The target is a DUF642 domain-containing protein from Magnoliopsida.

Target sequence: MFFAVAHSVHALRLGNEASISQYVPVKNGSLYSLTFGSSRTCAQDEVLRAPHFGDLPLQTLYSSDGGDTYAWAFRATSNVAKVIFHNIGIHEDPACGPLLDVVAIKELYPPLPTRVKR

Starting nanobody, numbered sequentially along the chain: QVQLVETGGGLVQAGGSLRLSCVASGGTFIILYAGWFRQAPGKERDFVAGIFWGVDRTYYQDSVKGRFTISRDNAKNTVYLQMNSLKPEDTAVYYCKAIVVNIENVDDQRAVWGRGTLVTVSS

Folding the sequences together gives this model.
């Protein structure tokens, strides 16, 4: 049974061993954020393999309050970032698996330093 | 180093409004995520609302959806919670949380909490 998370009309559920991936153009040397939401759909343990987080155990069962939120900053080391999410599990019920909210990669610009007036 | 300071709490009658502010300061940093949590007496701290800084995507607990609005001001490193149609059950200490990153050392990413601001809604 699947419901949209609070701020996403459509959440993506990853079935057994399923992956979603995308190559995202980035500026080499620039700072970026990766943000996403995720929750488990069943009572059993569910693990999401996520960029920068590794194998992420999901604690929160999907509900109308949404799931857990994740944010990580990274500095690009090339002109492309490969973003992969993977359900590493094999669940007995094939309808189980992590829900993945809208994934976003956004360039970060540090704010200008605040000067102390003299 | 990074500190969060909440302001805007107080006593208000049911049906009233309050606006909470949370100002982040101290050092050179970028906010990735900020949110509001609340703790009523004898209860655990509960999520209220959150915002991803870069994409302005917002999340709300169901009980506050439609009544509360989270927003941010990048230039001021400030997150706001506009609370409308307040109910006695909204009475709690409201805490600000942010995930921050040191722009000189990206591996230095951590969660920071404020000290809280009390909101009391009388009937």
């Amino acid at each position: 049974m699947f419901f949209a998370v609070a701020h996403s009309v459509h959440a993506l559920r990853l079935g057994n061993e399923a992956s979603i991936s995308q190559y995202v153009p980035v500026k080499n040397g620039s700072l970026y954020s990766l943000t996403f939401g995720s929750s488990r759909t069943c009572a059993q343990d569910e693990v999401l393999r996520a960029p920068h987080f590794g194998d992420l155990p999901l604690q929160t069962l999907y509900s109308s309050d949404g799931g857990d939120t994740y944010a990580w900053a990274f500095r690009a080391t090339s002109n492309v970032a490969k973003v992969i999410f993977h359900n590493i599990g094999i669940h007995e019920d094939p309808a189980c698996g992590p829900l993945l909210d809208v994934v976003a990669i956004k360039e970060l610009y540090p704010p200008l330093p605040t000067r102390v007036k003299r | 180093q990074v500190q969060l300071v909440e302001t805007g709490g107080g006593l208000v009658q049911a049906g009233g409004s309050l606006r909470l502010s949370c100002v982040a300061s101290g050092g050179t940093f970028i906010i990735l995520y900020a949110g509001w949590f609340r703790q009523a007496p004898g209860k655990e701290r509960d999520f209220v609302a959150g915002i991803f800084w870069g994409v302005d995507r917002t999340y709300y607990q169901d009980s506050v959806k439609g009544r509360f609005t989270i927003s941010r001001d990048n230039a001021k490193n400030t997150v706001y919670l506009q609370m409308n149609s307040l109910k006695p059950e909204d009475t709690a200490v409201y805490y600000c949380k942010a995930i921050v990153v040191n722009i000189e050392n990206v591996d230095d990413q951590r969660a920071v909490w404020g000290r809280g601001t009390l909101v009391t809604v009388s009937s």

All structures and outcomes here are computed predictions, and none has been tested by experiment.

The first variant makes the binder edits Tyr33Glu, Val101Ala and Gln109Gly. In CDR1, Tyr33 only grazes target Thr69 and Ala71. In CDR3, Val101 rests on target Ala73, while Gln109 lies against target Trp72 and Ala73 and hydrogen-bonds to the Ala73 backbone. The calculation strongly disfavors the variant and finds no reliable pose. Trimming both CDR3 side chains probably removes support on this strand, while glutamate brings charge to an uncharged patch.

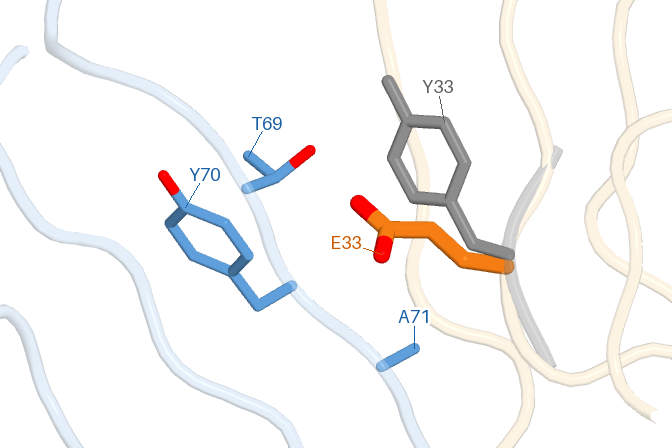
Tyr33Glu, overlaid on the earlier pose near target Thr69, Tyr70 and Ala71, with the old side chain gray, the new one orange and target residues blue. Here and below, any dashes link polar atoms that lie close in one sampled model; some don't hold up in repeat predictions, and the text doesn't count them.

Again from the starting sequence, Tyr33Leu is combined with Phe52Leu and Val55Asp in CDR2. Tyr33 has little contact, Phe52 covers target Thr35, Thr69 and Tyr70, and Val55 meets target Lys106. The modelled interaction gets stronger, and this becomes the parent sequence. In a shifted pose, Leu33 packs against target Phe2 and Ala71, Leu52 keeps Thr35, and Asp55 stays against Lys106. Binder Tyr59 moves from target Thr69 to Val5, and binder Asn74 hydrogen-bonds to the backbone of target Tyr109. The smaller leucines may let the surfaces fit more snugly, though no edit is tested alone.

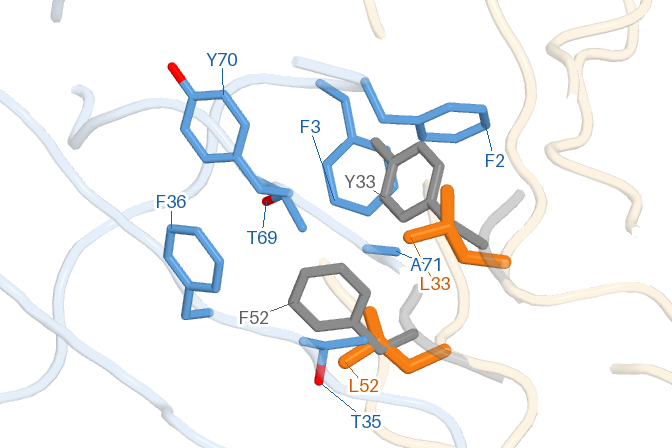
Phe52Leu and Tyr33Leu near target Phe2, Thr35, Thr69 and Ala71.

Phe29Val changes a CDR1 residue that brushes target Pro111, and Asp55Tyr replaces the neighbor of target Lys106. The modelled interaction is essentially unchanged, so the parent sequence stays. Val29 remains peripheral, while Tyr55 lies on target Val102 and Ala104 and hydrogen-bonds to the Val103 backbone. The bond from binder Asn74 disappears, so gains and losses may cancel.

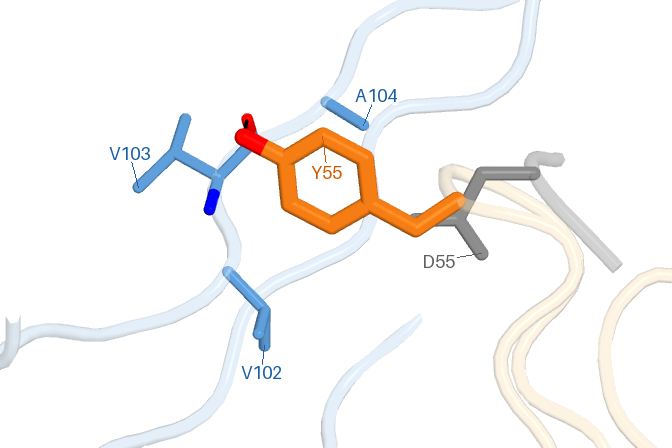
Asp55Tyr near target Val102, Val103 and Ala104, with the old binder overlaid on the new pose.

Ala34Leu, Tyr59Ile and Lys97Leu all concern the target's N-terminal loop. Binder Ala34 skims Phe2 and Phe3 there, Tyr59 packs against Phe3 and Val5, and Lys97 against Phe2. This combination is expected to reduce affinity sharply, and no dependable pose emerges. Positions 34 and 97 lie close to the nanobody's core, so the edits may disturb the support for its loops.

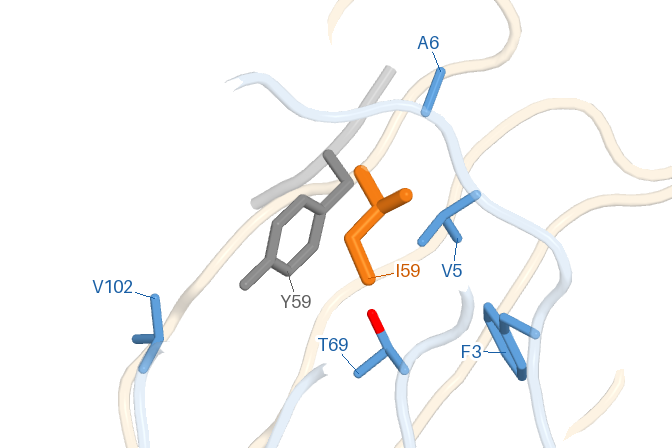
Tyr59Ile near target Phe3, Val5 and Thr69.

Next come Leu32Lys, Lys97Phe and Val101Phe. Binder Leu32 sits among target Ser33, Ala71, Trp72 and Ala73, with Lys97 on target Phe2 and Val101 on Ala73. The modelled interaction gets much weaker, without a trustworthy pose. Burying a lysine in the largely nonpolar site of Leu32 would be costly, and a ring at 101 may crowd the same strand.

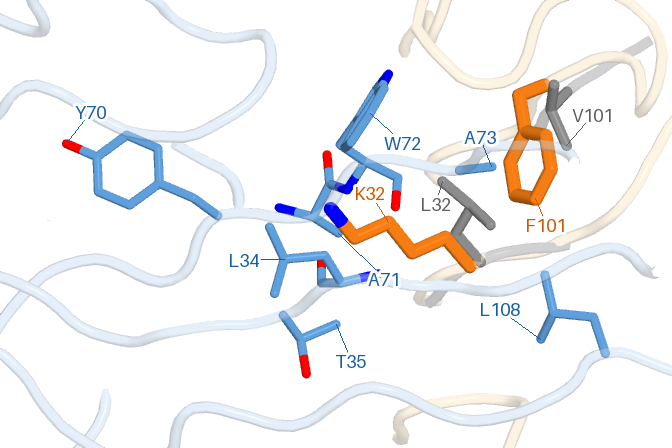
Leu32Lys and Val101Phe overlaid on the earlier pose near target Ala71, Trp72 and Ala73.

Leu33Met and Tyr59Lys replace residues that touch target Phe2 and Ala71, and target Phe3 and Val5, respectively. The calculation has no real preference, and the parent sequence is kept. The pose shifts, with Met33 on target Thr69 and Ala71 and Lys59 in a salt bridge with target Asp68. That charge pair may compensate for lost packing and lost hydrogen bonds elsewhere.

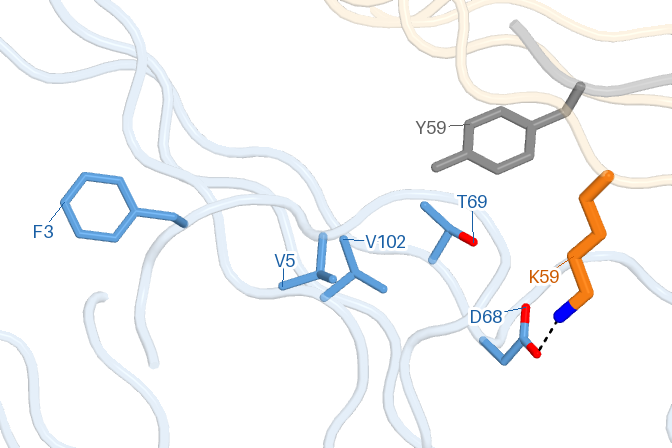
Tyr59Lys near target Phe3, Val5 and Asp68.

Leu32Trp, Gly50Tyr and Ile51Phe introduce aromatic rings. Binder Leu32 occupies its site around target Ala71 to Ala73, while Gly50 and Ile51 hardly reach target Phe3. Predicted affinity falls steeply, and the complex cannot be placed with confidence. The rings plausibly need more room than the interface or the nanobody's fold offers.

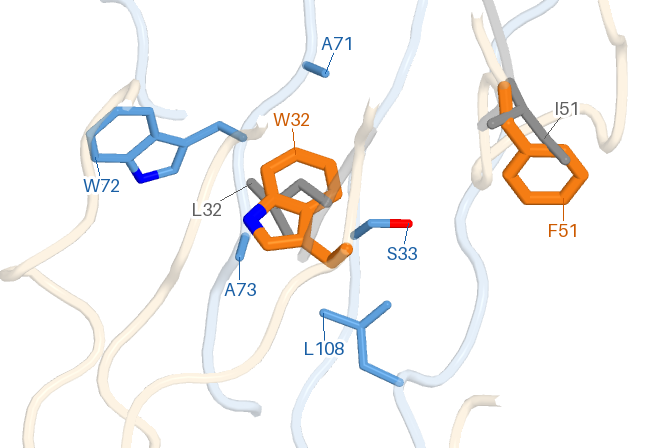
Leu32Trp and Ile51Phe, shown with target Ser33, Ala71, Trp72 and Ala73.

Leu33Tyr and Asp55Val restore starting residues and are joined by Ile99Asn in CDR3. In the parent sequence, Leu33 contacts target Phe2 and Ala71, Asp55 target Lys106, and Ile99 target Phe2. The modelled interaction gets weaker, so none is retained. The pose shifts: Tyr33 moves to target Thr69, Val55 only skims target Val102 and Ala104, and Asn99 has no stable partner. Binder Arg57 gains a salt bridge with target Asp101, but this apparently does not offset the lost packing on Phe2.

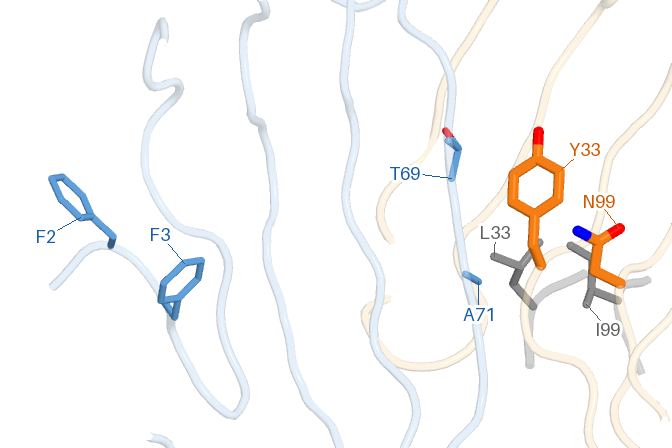
Leu33Tyr and Ile99Asn near target Phe2, Thr69 and Ala71.

Leu32Tyr and Lys97Met revisit the binder residues on target Ala71 to Ala73 and on target Phe2. The variant is heavily disfavored by the calculation and has no reliable pose. Lysine, tryptophan and tyrosine at 32 have now all accompanied large losses, suggesting a site sized for leucine. However, every variant that changes Lys97 also fares badly, so the causes cannot be separated.

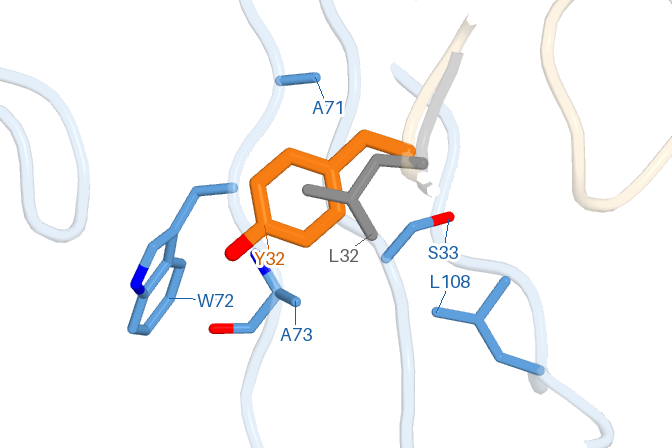
Leu32Tyr overlaid on the earlier pose near target Ser33, Ala71, Trp72 and Ala73.

Arg57Ile alters a CDR2 residue lying on target Val102, and Gln109Val alters the hydrogen-bond partner of the target Ala73 backbone. The pair is expected to reduce affinity greatly, and no convincing pose is found. Short, branched side chains may lack the reach of the originals, and valine's cannot form the hydrogen bond.

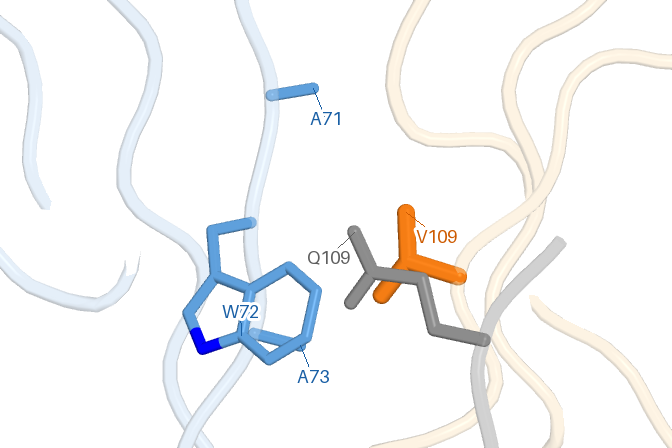
Gln109Val near target Ala71, Trp72 and Ala73.

In CDR2, Gly54Thr changes a residue just within reach of target Lys106 and Leu108, and Tyr59Trp changes the ring on target Phe3 and Val5. The modelled interaction holds about level, leaving the parent sequence in place. Thr54 makes only glancing contacts, and Trp59 settles on target Thr69. Position 59 seems able to trade one partner for another.

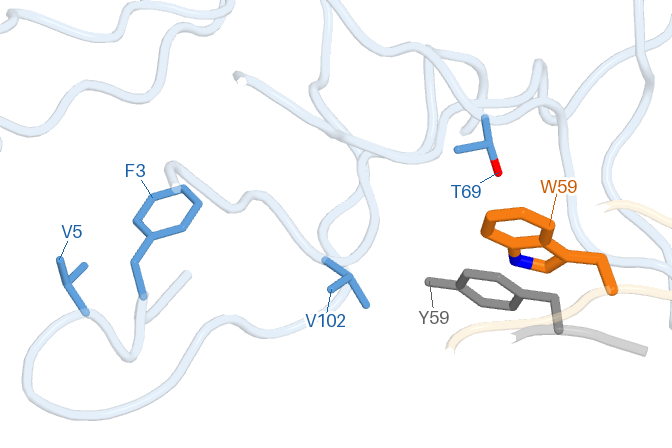
Tyr59Trp near target Phe3, Val5 and Thr69.

Ile51Ser, at a residue that grazes target Phe3, is paired with Gln109Met, at the residue bonded to the target Ala73 backbone. The calculation disfavors this variant. Ser51 remains marginal, while Met109 packs against target Ala71 and Trp72 without the hydrogen bond. Together with the glycine and valine variants, this suggests that the glutamine amide matters, although serine at 51 could also loosen the binder's core.

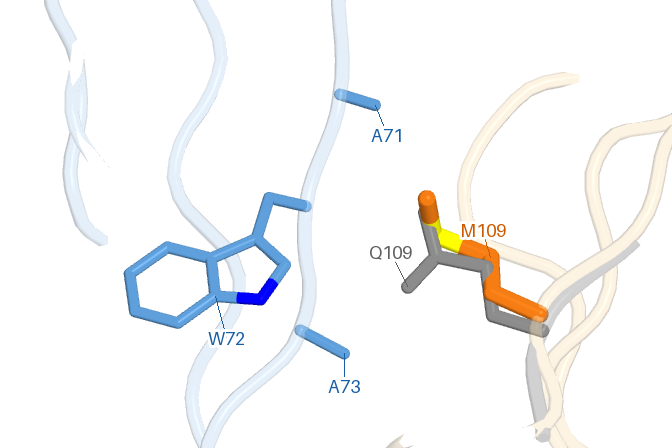
Gln109Met near target Ala71, Trp72 and Ala73.

Ile99Gln and Ala111Phe both lie in CDR3, where Ile99 touches target Phe2 and Ala111 has no lasting contact. Together they are expected to enhance affinity, and the variant becomes the parent sequence. Gln99 packs against target Ala71 and hydrogen-bonds to its backbone, while Phe111 takes over Phe2. The likely benefit is a division of labor, with an amide serving the strand's backbone and a ring covering the aromatic loop residue. The shorter Asn99 tried earlier may have been unable to reach that backbone.

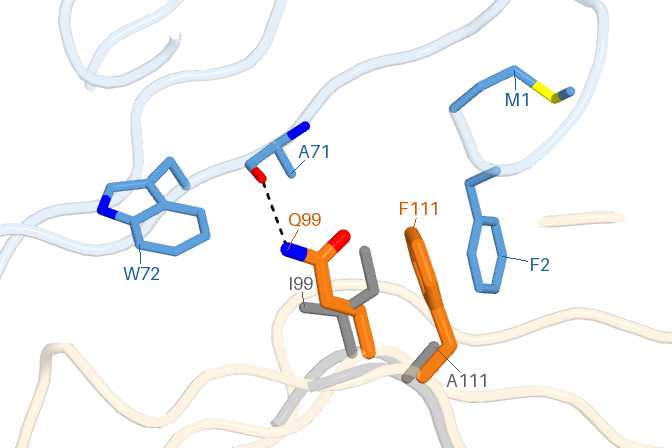
Ile99Gln and Ala111Phe near target Met1, Phe2, Ala71 and Trp72.

Tyr59Glu and Phe111Tyr modify the binder rings on target Phe3 and Val5 and on target Phe2. The modelled interaction becomes far weaker, and the edits are dropped. The binder adopts a different pose, with Glu59 against target Lys117 and Tyr111 along target Tyr109 to Pro111. Both have left the N-terminal loop, perhaps because added polarity suits it poorly. Glutamate might also be repelled by target Asp68, which paired with lysine at 59.

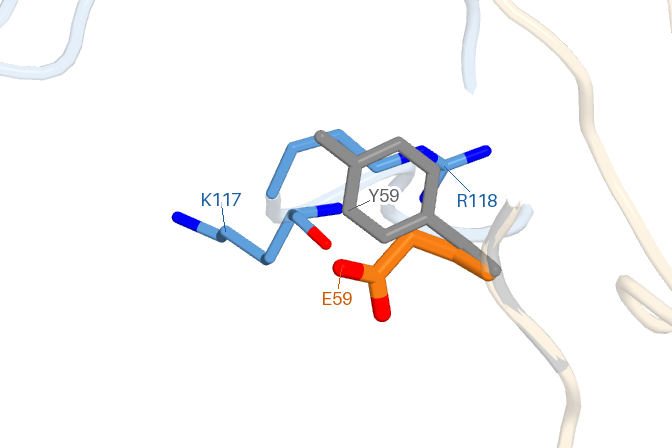
Tyr59Glu near target Lys117 and Arg118, with the old binder overlaid on the new pose.

Leu33Asp and Ala34Pro change adjacent CDR1 residues. Leu33 now contacts target Phe2, Thr69 and Ala71, and Ala34 lightly touches target Phe2 and Phe3. A large drop in predicted affinity follows. In a shifted pose, Asp33 keeps only Ala71, Pro34 has no steady contact, and binder Phe47 and Tyr59 lose target Phe3. As with glutamate at 33, an acid probably suits this patch poorly, and proline may distort the binder's backbone.

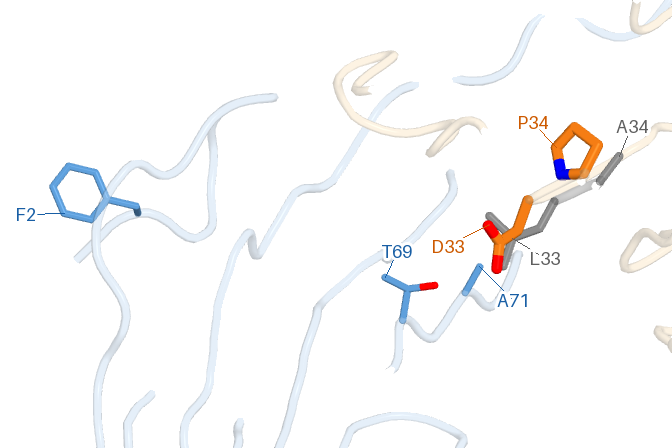
Leu33Asp and Ala34Pro near target Phe2, Thr69 and Ala71.

Gly54Val and Ala98Phe enlarge two small binder residues. Gly54 has no consistent contact in this parent sequence, and Ala98 just brushes target Phe2. The calculation favors the variant, which becomes the new parent sequence. Val54 packs against target Lys106 and Leu108, plausibly filling a gap with a more nonpolar side chain than the threonine tried earlier. Phe98 has no stable target partner, so contacts do not explain any contribution it makes.

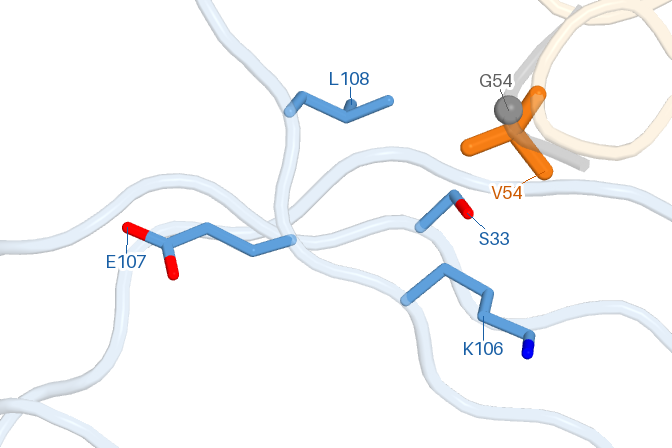
Gly54Val near target Ser33, Lys106 and Leu108.

Val100Thr and Ile103Val are conservative CDR3 edits. Val100 makes no regular contact, while Ile103 rests on target Pro110 and Pro111. Predicted affinity stays about the same, and the parent sequence is retained. Thr100 likewise has no steady partner and Val103 keeps both prolines, so the smaller side chain appears sufficient. Binder Val54 loses target Leu108 with little net effect.

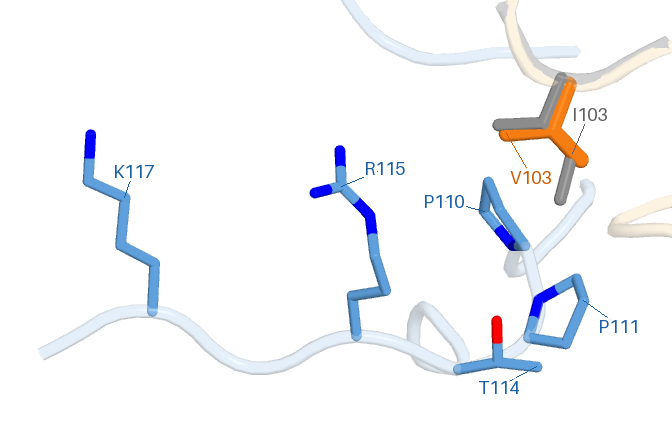
Ile103Val near target Pro110 and Pro111.

Ile103Val is also tried with Glu104Gly and Phe111Asp. Binder Ile103 sits on the target's proline pair, Glu104 has no persistent contact, and Phe111 covers target Met1 and Phe2. The modelled interaction gets much weaker. In a different pose, Val103 lands on target Ala71, and neither Gly104 nor Asp111 holds a contact. Since Val103 was tolerated before, the likelier causes are the exchange of a ring for a charge at 111 or extra loop flexibility from glycine.

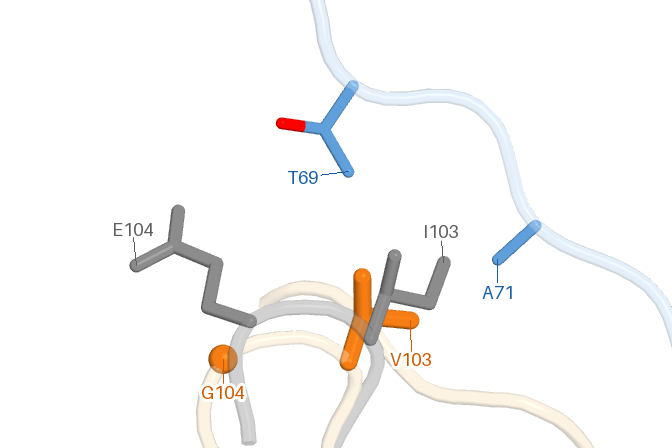
Ile103Val and Glu104Gly near target Thr69 and Ala71, with the old binder overlaid on the new pose.

The best design overall carries Tyr33Leu, Phe52Leu, Gly54Val, Val55Asp, Ala98Phe, Ile99Gln and Ala111Phe. Its modelled interaction is much stronger than that of the starting nanobody, although confidence in the predicted interface is only moderate.

Final sequence: QVQLVETGGGLVQAGGSLRLSCVASGGTFIILLAGWFRQAPGKERDFVAGILWVDDRTYYQDSVKGRFTISRDNAKNTVYLQMNSLKPEDTAVYYCKFQVVNIENVDDQRFVWGRGTLVTVSS

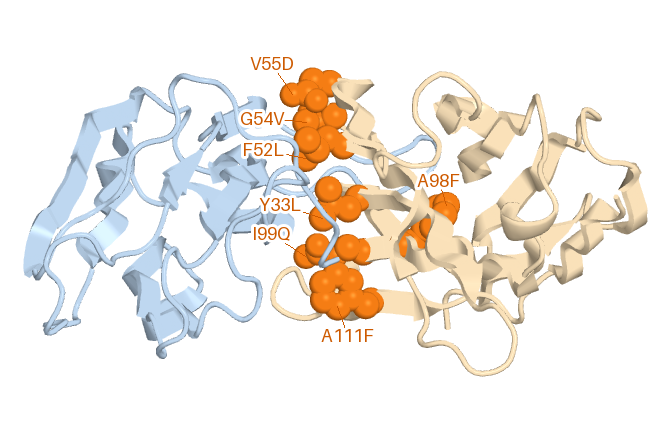
The final complex, with the target pale blue, the binder pale orange and side chains that differ from the start as orange spheres.

For this target, the predictions favor a mostly nonpolar surface with well-placed hydrogen bonds, centered on the target strand from Ala71 to Ala73. Binder Leu32, Val101 and Val106 pack against that strand, while Gln99 and Gln109 bond to its backbone. The target's N-terminal loop is best served by hydrophobic partners: binder Phe111 on Met1 and Phe2, and Leu33, Phe47 and Tyr59 around Phe3. Modest aliphatic side chains suit the flanks, with binder Leu52 on target Thr35, Val54 by target Lys106 and Leu108, and isoleucine or valine at 103 on target Pro110 and Pro111. There is some latitude at 55 for tyrosine and at 59 for lysine or tryptophan.

Because the edits came in groups, the cautions are inferences. The predictions argue against bulky or charged residues at binder position 32, acids at 33, 59 or 111, replacement of Lys97 or Ala34, and loss of the glutamine at 109.